Designing a minibinder against the copper chaperone PCu(A)C

The starting design is an 89-residue minibinder, modelled with its sheet against the copper chaperone PCu(A)C from an unclassified Minwuia. Every structure and outcome here is a computed prediction, not an experimental finding.

Target, possibly one domain of the full protein: MYRHMTRIIPMLAILLGLGLQNASAHEYQKGDLSILHPYAYATIGAARAGAVFVTLRNDGAKDDALLGVESGDAARAELHTHIHENGRMMMRPVEQIAIPAGGEAKLQPGGDHIMLMGLKAGLQADYSHDLVLIFRDAGRVPIEFVVETRD

Starting design: SVKAEDIEIKLQLGPDDVLMIFLLNKKTGKLKGVPAKNSKDIKDLLEEFSPESRKELLKRIVSILEDNKSQVPEKVIKKFKKIAKEVLQ

This is the structural model for those sequences.
Amino acid sequence: MYRHMTRIIPMLAILLGLGLQNASAHEYQKGDLSILHPYAYATIGAARAGAVFVTLRNDGAKDDALLGVESGDAARAELHTHIHENGRMMMRPVEQIAIPAGGEAKLQPGGDHIMLMGLKAGLQADYSHDLVLIFRDAGRVPIEFVVETRD
Amino acid sequence: SVKAEDIEIKLQLGPDDVLMIFLLNKKTGKLKGVPAKNSKDIKDLLEEFSPESRKELLKRIVSILEDNKSQVPEKVIKKFKKIAKEVLQ
């Protein structure tokens, strides 16, 4: 009879059910701000830059903003937005990404994103990937993001 | 026209074979990128380059993909080559 095995299995299932699952377990909270599913795609070859995505939900009564990002693994980070100009899709750096009260900012492929540059190594699933998000009101929030790979 | 020699190419590949292509201009520091879904996305990405520079950049992207087949499935390489051919027409 596997008494300790039985207890471990239910505890693991509970943890996975609380958003600690591999793909969706990376959820963070600071006050009324929720940081949901921070992820990136794997870099190919010797690439030393990559985009990181995340959903930022603000359940509070006051607006906030993402002002910047820091990583010990990148020389710099930028916030980029996707705009239409003269009928063309363009991406450009911005100083902040607004997170409206009662709303959200969704950073996703083909839209807004965090751009890490001067990476010491590529973005790979088998390494820890730390990031510090810097919010106007919520302050500095350390997180990890998941590198989603093919297969 | 912006010269291809001033460009660094950065690629990411996600689940469902989503290829992200970023071009960093080393002279200006300007970064552009797209998810490479079709020829329109790639035409928009390369619009500021001369026809010769577009051809060179597309060849460099194909070379990166072919040099990294352990990360890049053949179907992604074939799809990108088809897009590249359409862009150059």

The binder's first strand runs alongside the target loop from Y41 to G45, held by backbone hydrogen bonds. Its second and third strands face a patch that includes target A51, H80, M91 and M115, while its loops form salt bridges with target R88 and R150. Each candidate makes substitutions in the incumbent, the best design so far, and is compared with it.

1. Binder L11, on the first strand, packs against target I44 and hydrogen-bonds to its backbone; binder M20, on the second, rests on target Y41. Is binding increased, decreased or unchanged by L11W/M20G? Prediction: greatly decreased. The candidate has no reliable pose. Tryptophan may crowd the loop, and glycine may loosen the sheet, but their effects cannot be separated.

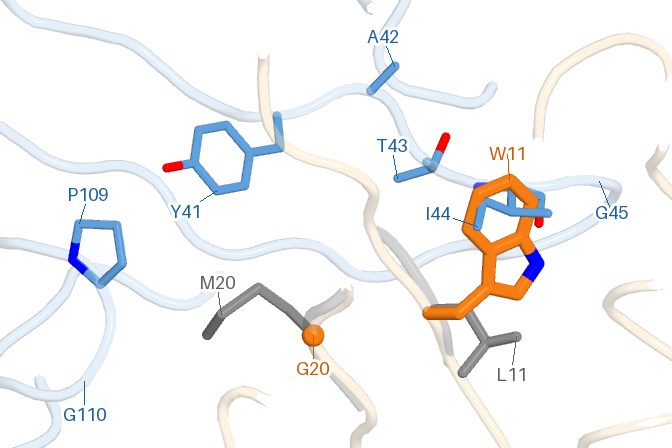
L11W/M20G laid onto the incumbent's pose near target Y41 and I44, with old side chains gray, new ones orange and target residues blue. These views use one predicted model apiece and draw its polar contacts as dashes; the discussion ignores those that don't recur across predictions.

2. Binder K32, on the third strand, just grazes target M91. Is the K32E candidate predicted to bind more strongly? Prediction: no, it appears to bind far more weakly. The model cannot place it with confidence, and the faint original contact does not explain so large a loss.

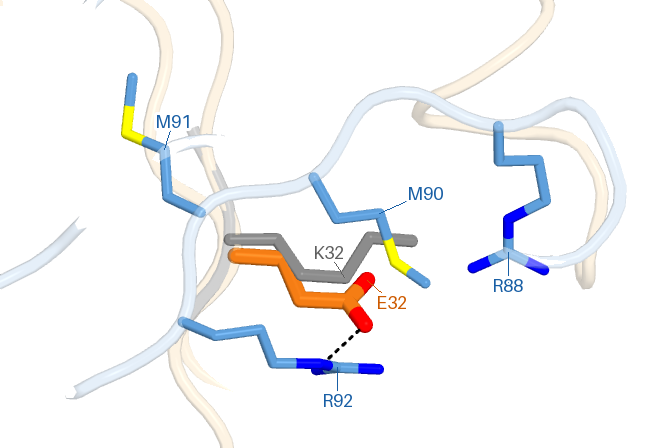
K32E with target R88, M90, M91 and R92.

3. Binder D17, in a loop, forms a salt bridge with target R150, while binder K75, on the third helix, puts a like charge near that arginine. Would you expect D17N/K75L to give a stronger or weaker binder? Prediction: weaker. N17 only brushes target D151, and L75 makes no lasting contact. Binder P15 gains target P109, but Q12 and L13 lose their hold on target A42, and M20 leaves target Y41. Losing the salt bridge and shifting the strand may outweigh any relief from repulsion.

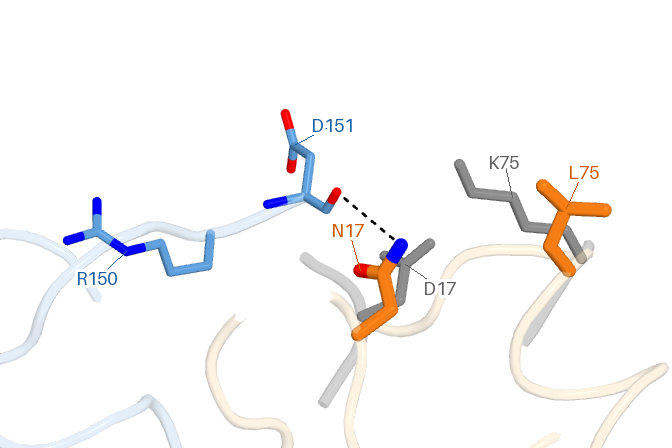
D17N/K75L with target R150 and D151.

4. Binder N68 sits in a loop and packs against target I44. Does N68V sacrifice predicted binding strength? Prediction: yes, a great deal of it. No dependable pose emerges. Although valine seems a natural partner for isoleucine, it branches close to the backbone and cannot hydrogen-bond through its side chain, either of which could disturb the binder's loop.

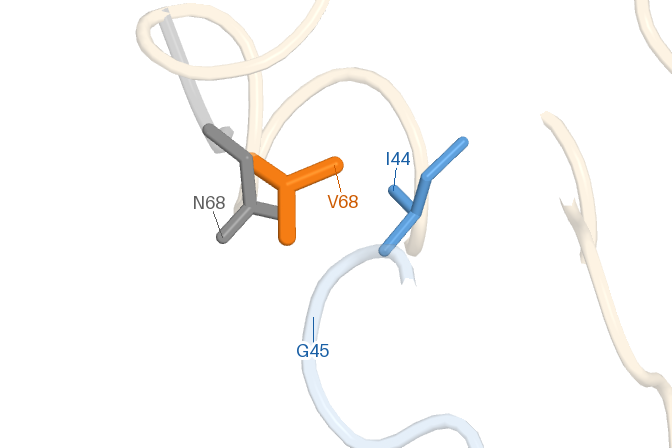
N68V with target I44 and G45.

5. On the first strand, binder L13 hydrogen-bonds to the backbone of target A42 and packs on target I44; binder P15 lies against target Y41 and E148. Does L13I/P15G render the binder less effective in the model? Prediction: yes, much less effective. The binder finds no settled position. Glycine gives up proline's rigidity and packing surface, and isoleucine reshapes the neighbouring contact; either could be responsible.

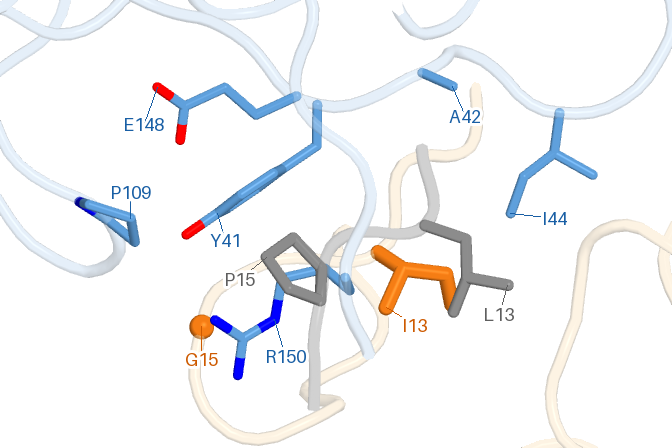
L13I/P15G with target Y41, A42, I44 and E148.

6. Binder Q71 reaches from a loop to hydrogen-bond with the backbone of target T43 and G45. After Q71Y, is binding expected to be more or less avid? Prediction: far less avid, it seems. The pose becomes uncertain. A rigid aromatic ring probably cannot reproduce the bonds that a slender, flexible amide makes here.

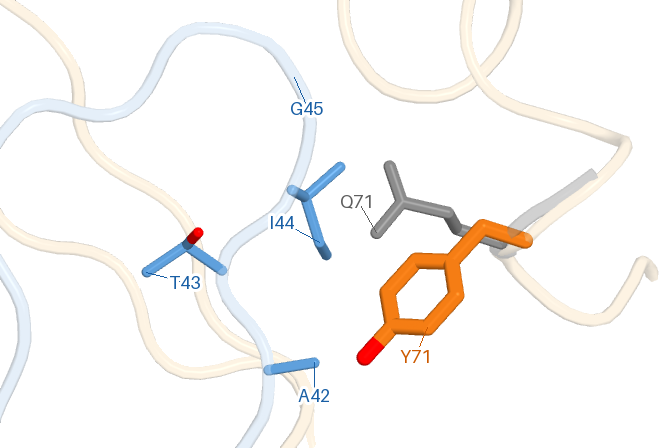
Q71Y with target A42, T43, I44 and G45.

7. Binder L31, on the third strand, packs against target H80 and M115. Would you classify binding after L31M as increased, decreased or unchanged? Prediction: essentially unchanged, so the incumbent stays. M31 keeps target M115 and exchanges H80 for M91, apparently an even trade between similarly sized hydrophobic side chains.

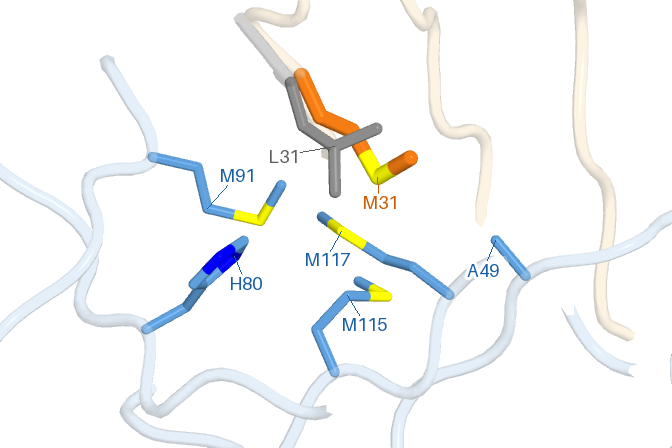
L31M with target H80, M91 and M115.

8. Also on the third strand, binder G29 has no steady partner, and binder P35 rests on target G110. Is G29D/P35I predicted to bind more strongly? Prediction: yes, much more strongly, and it becomes the incumbent. D29 forms a salt bridge with target R76, and I35 packs on target P109. Binder K10, P15 and M20 gain target A47, P109 and F53, respectively, while Q12 loses packing on target A42, F22 on A51, and Q71 its bond to T43. The new charge pair and hydrophobic packing are both plausible causes, and neither is tested alone.

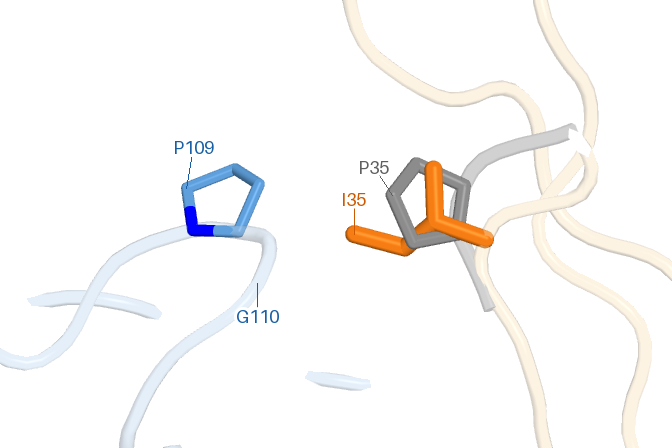
P35I with target P109 and G110.

9. Binder D44, on the first helix, packs against target R88, and binder K75 now skims target D151. Should D44I/K75Y make a stronger or weaker binder? Prediction: much weaker. No trustworthy pose remains. Removing a negative charge beside an arginine may be costly, though the tyrosine could also contribute.

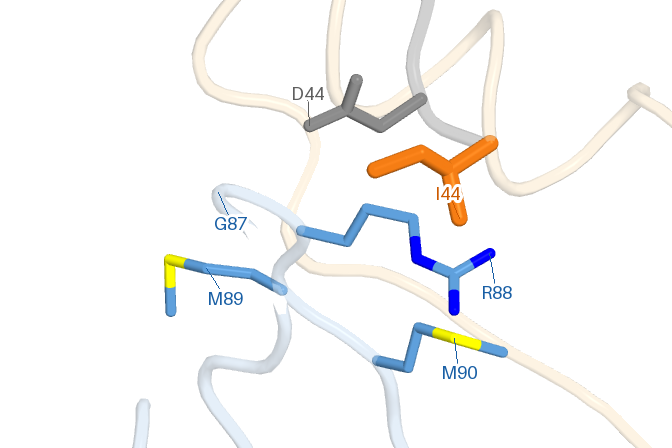
D44I with target G87, R88, M89 and M90.

10. In the incumbent, which carries G29D/P35I, binder K32 has no steady target contact. Does K32E sacrifice predicted binding strength here? Prediction: no, strength improves, and the substitution is carried forward. E32 only brushes target M90 and M91, which explains little. A negative charge may suit nearby target R88 and R92, but the same substitution fares badly in the starting design, so any benefit evidently depends on the rest of the interface.

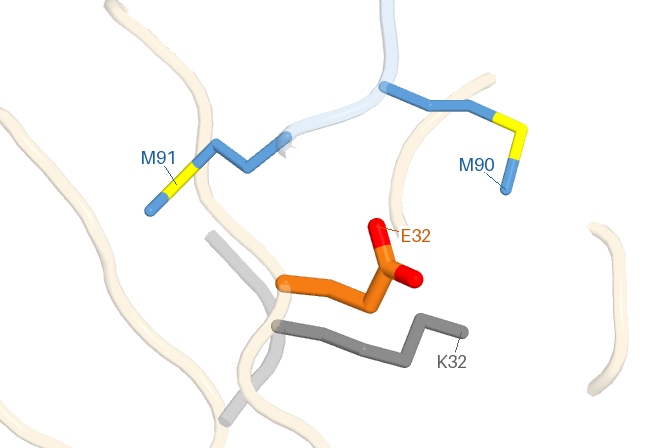
K32E with target M90 and M91.

11. Binder L11 and L13 bond to the backbone of target I44 and A42, respectively; both pack on I44, and L13 also reaches target R150. Does L11F/L13A render the binder less effective in the model? Prediction: yes, far less effective. The backbone bonds survive and F11 still meets target I44, but A13 leaves it, touching target Y41 and R150. Binder K30 also comes close to the like charge of target R92. Backbone pairing alone seems insufficient, and the leucines may fit around the isoleucine better than this large and small pair.

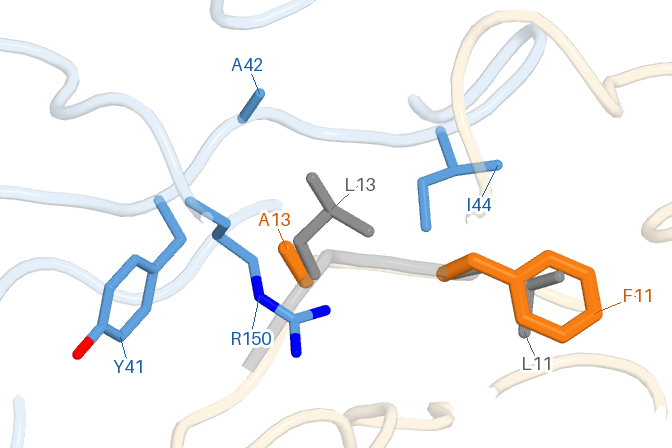
L11F/L13A with target Y41, A42, I44 and R150.

12. Binder Q12, on the first strand, hydrogen-bonds to the backbone of target Y41 and A51 and packs on Y41, T43 and G50; binder L31 touches target M115. After Q12F/L31I, is binding expected to be more or less avid? Prediction: much less avid, it seems. F12 packs broadly, including against target A42, A51 and M115, but loses the glutamine's hydrogen bonds. I31 moves to target H80 and P93, and binder L13 loses its backbone bond to target A42. Extra hydrophobic contact probably cannot repay the lost polar anchoring, though the substitutions are not separated.

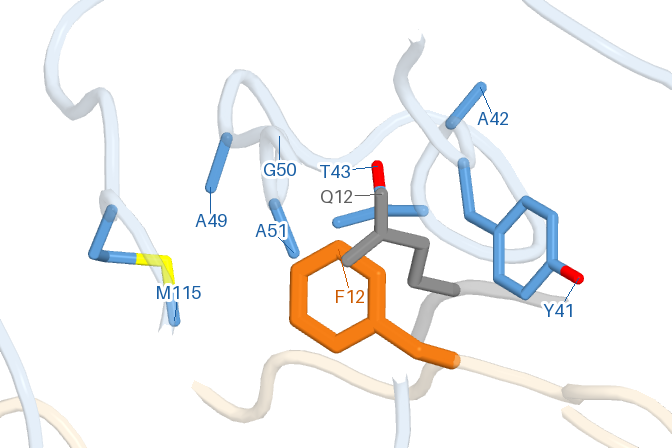
Q12F with target Y41, A42, T43, G50, A51 and M115.

13. Binder F22, on the second strand, lies against target M91 and M115. Is binding increased, decreased or unchanged by F22E? Prediction: sharply decreased. E22 keeps only target M91, and binder K10, Q12 and P15 also lose packing. The methionines likely favor a hydrophobic ring over a carboxylate, which is costly to take out of water without a partner.

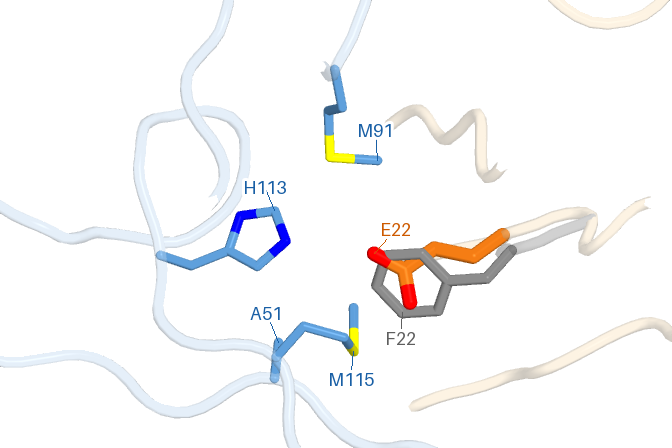
F22E with target A51, M91, H113 and M115.

14. Binder K10, on the first strand, packs against target A47 and A49. Is K10N predicted to bind more strongly? Prediction: yes, it appears to, and it becomes the incumbent. N10 still packs on target A49 and now hydrogen-bonds to the backbone of R48 and A49, while binder E8 gains packing on target R48. The short amide seems well placed for that backbone, and removing a positive charge near an arginine may help too.

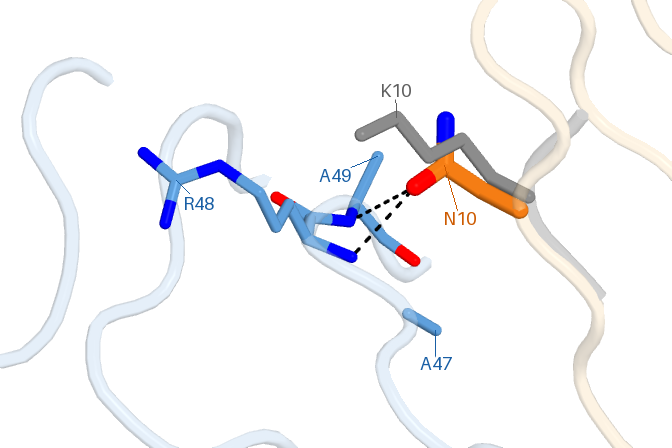
K10N with target A47, R48 and A49.

15. Binder N68 still packs against target I44. Would you expect N68H to give a stronger or weaker binder? Prediction: neither; it is comparable, and the incumbent stays. H68 touches target I44 and G45. Like asparagine and unlike valine, histidine is polar and unbranched next to the backbone, which may explain the tolerance, although valine was tried in an earlier design.

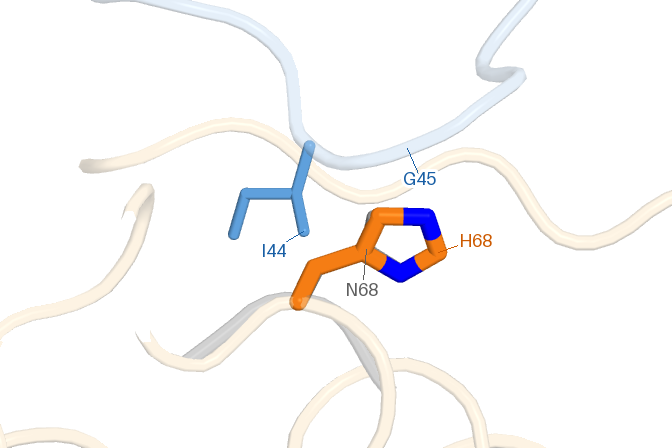
N68H with target I44 and G45.

16. Binder L65, on the second helix, makes only glancing contact with target I44. Does L65E sacrifice predicted binding strength? Prediction: no, strength is roughly preserved, and the incumbent is retained. E65 has no lasting target contact, while binder N68 picks up target G45. The leucine probably contributes little to the interface.

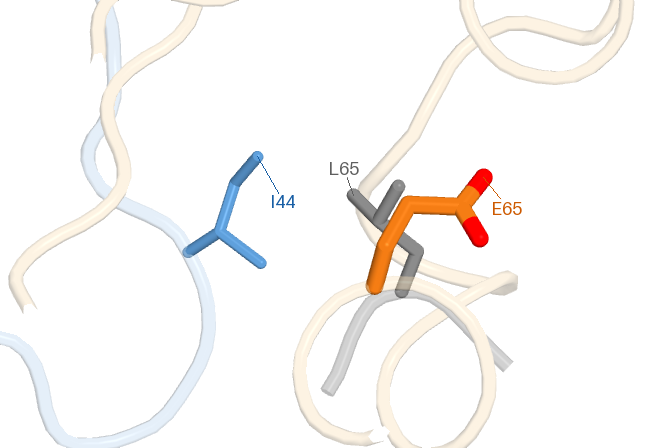
L65E with target I44.

17. Binder E48, in a loop, lies just within reach of target R88. Does E48A render the binder less effective in the model? Prediction: no, about equally effective, so the incumbent stands. A48 makes no steady contact with the target. This glutamate seems dispensable, perhaps because binder D44 and E47 are better placed to meet the arginine.

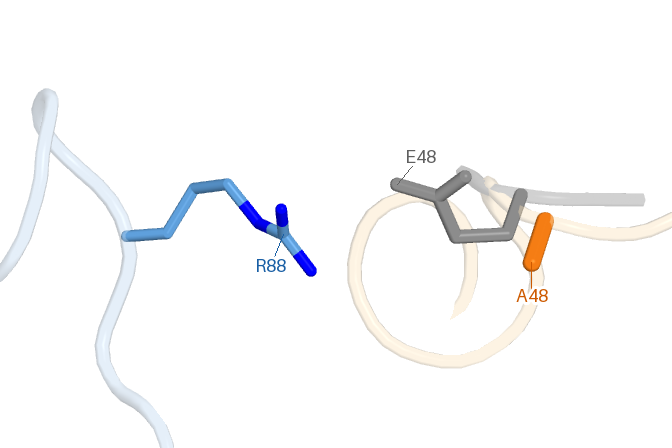
E48A with target R88.

18. Binder L11 packs on target I44 and bonds to its backbone, and binder F22 covers target A51, M91 and M115. After L11H/F22L, is binding expected to be more or less avid? Prediction: less avid, it seems. H11 keeps both interactions with target I44, while L22 retains M115 and trades A51 and M91 for A49. Binder E32 gains a salt bridge with target R88 and N10 touches target A47, but E8 leaves target R48. A more polar neighbour for the isoleucine and less coverage of the methionines could each contribute.

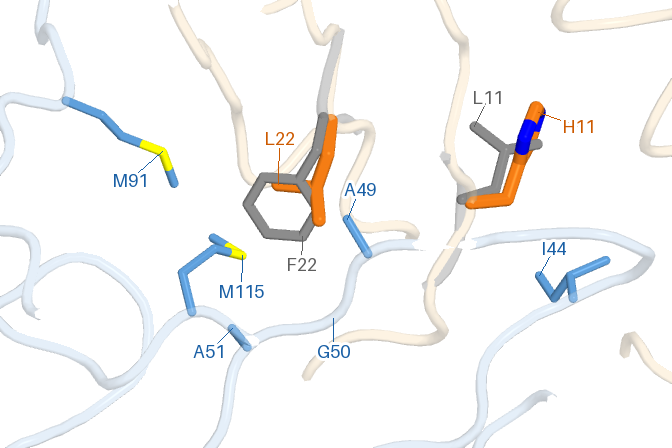
L11H/F22L with target I44, A49, A51, M91 and M115.

The best design overall is candidate 14, carrying K10N/G29D/K32E/P35I. It is predicted to bind far better than the starting design, with a confidently modelled interface in which binder E32 forms a salt bridge with target R92.

Final design: SVKAEDIEINLQLGPDDVLMIFLLNKKTDKLEGVIAKNSKDIKDLLEEFSPESRKELLKRIVSILEDNKSQVPEKVIKKFKKIAKEVLQ

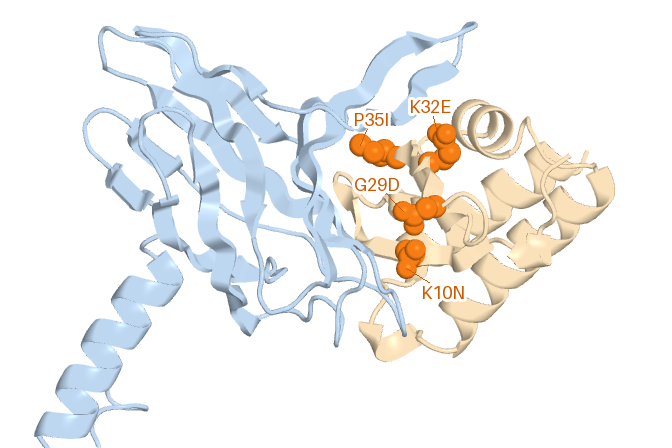
The whole final complex, with the target pale blue, the binder pale orange and side chains that differ from the start as orange spheres.

What does this target want from a binder? The predictions favor a strand paired with the backbone of target A42 and I44, with leucines at binder positions 11 and 13 packing on that isoleucine and proline at 15 against target Y41 and P109. They also favor amides that reach the target's backbone: binder N10 to R48 and A49, Q12 to Y41 and A51, and Q71 to G45. Support for positions 11, 12, 13 and 15 comes from paired substitutions, so their individual importance is less certain.

The target's M91 and M115 patch suits phenylalanine at binder position 22 and leucine or methionine at 31. Nearby, binder M20 meets target F53 and I35 meets target P109. Acidic side chains face the surrounding arginines: binder D29 at target R76, E32 at R92, and D44 and E47 at R88. The gain from D29 and I35 belongs to the pair, and E32 helps only in the design already carrying them.

The predictions argue against glutamate at binder position 22, valine at 68 and aromatic rings in place of the backbone-binding glutamines, and more tentatively against glycine at 15 or 20. Binder positions 48 and 65 tolerate the substitutions tried, and 68 accepts histidine, but none of these brings a predicted gain.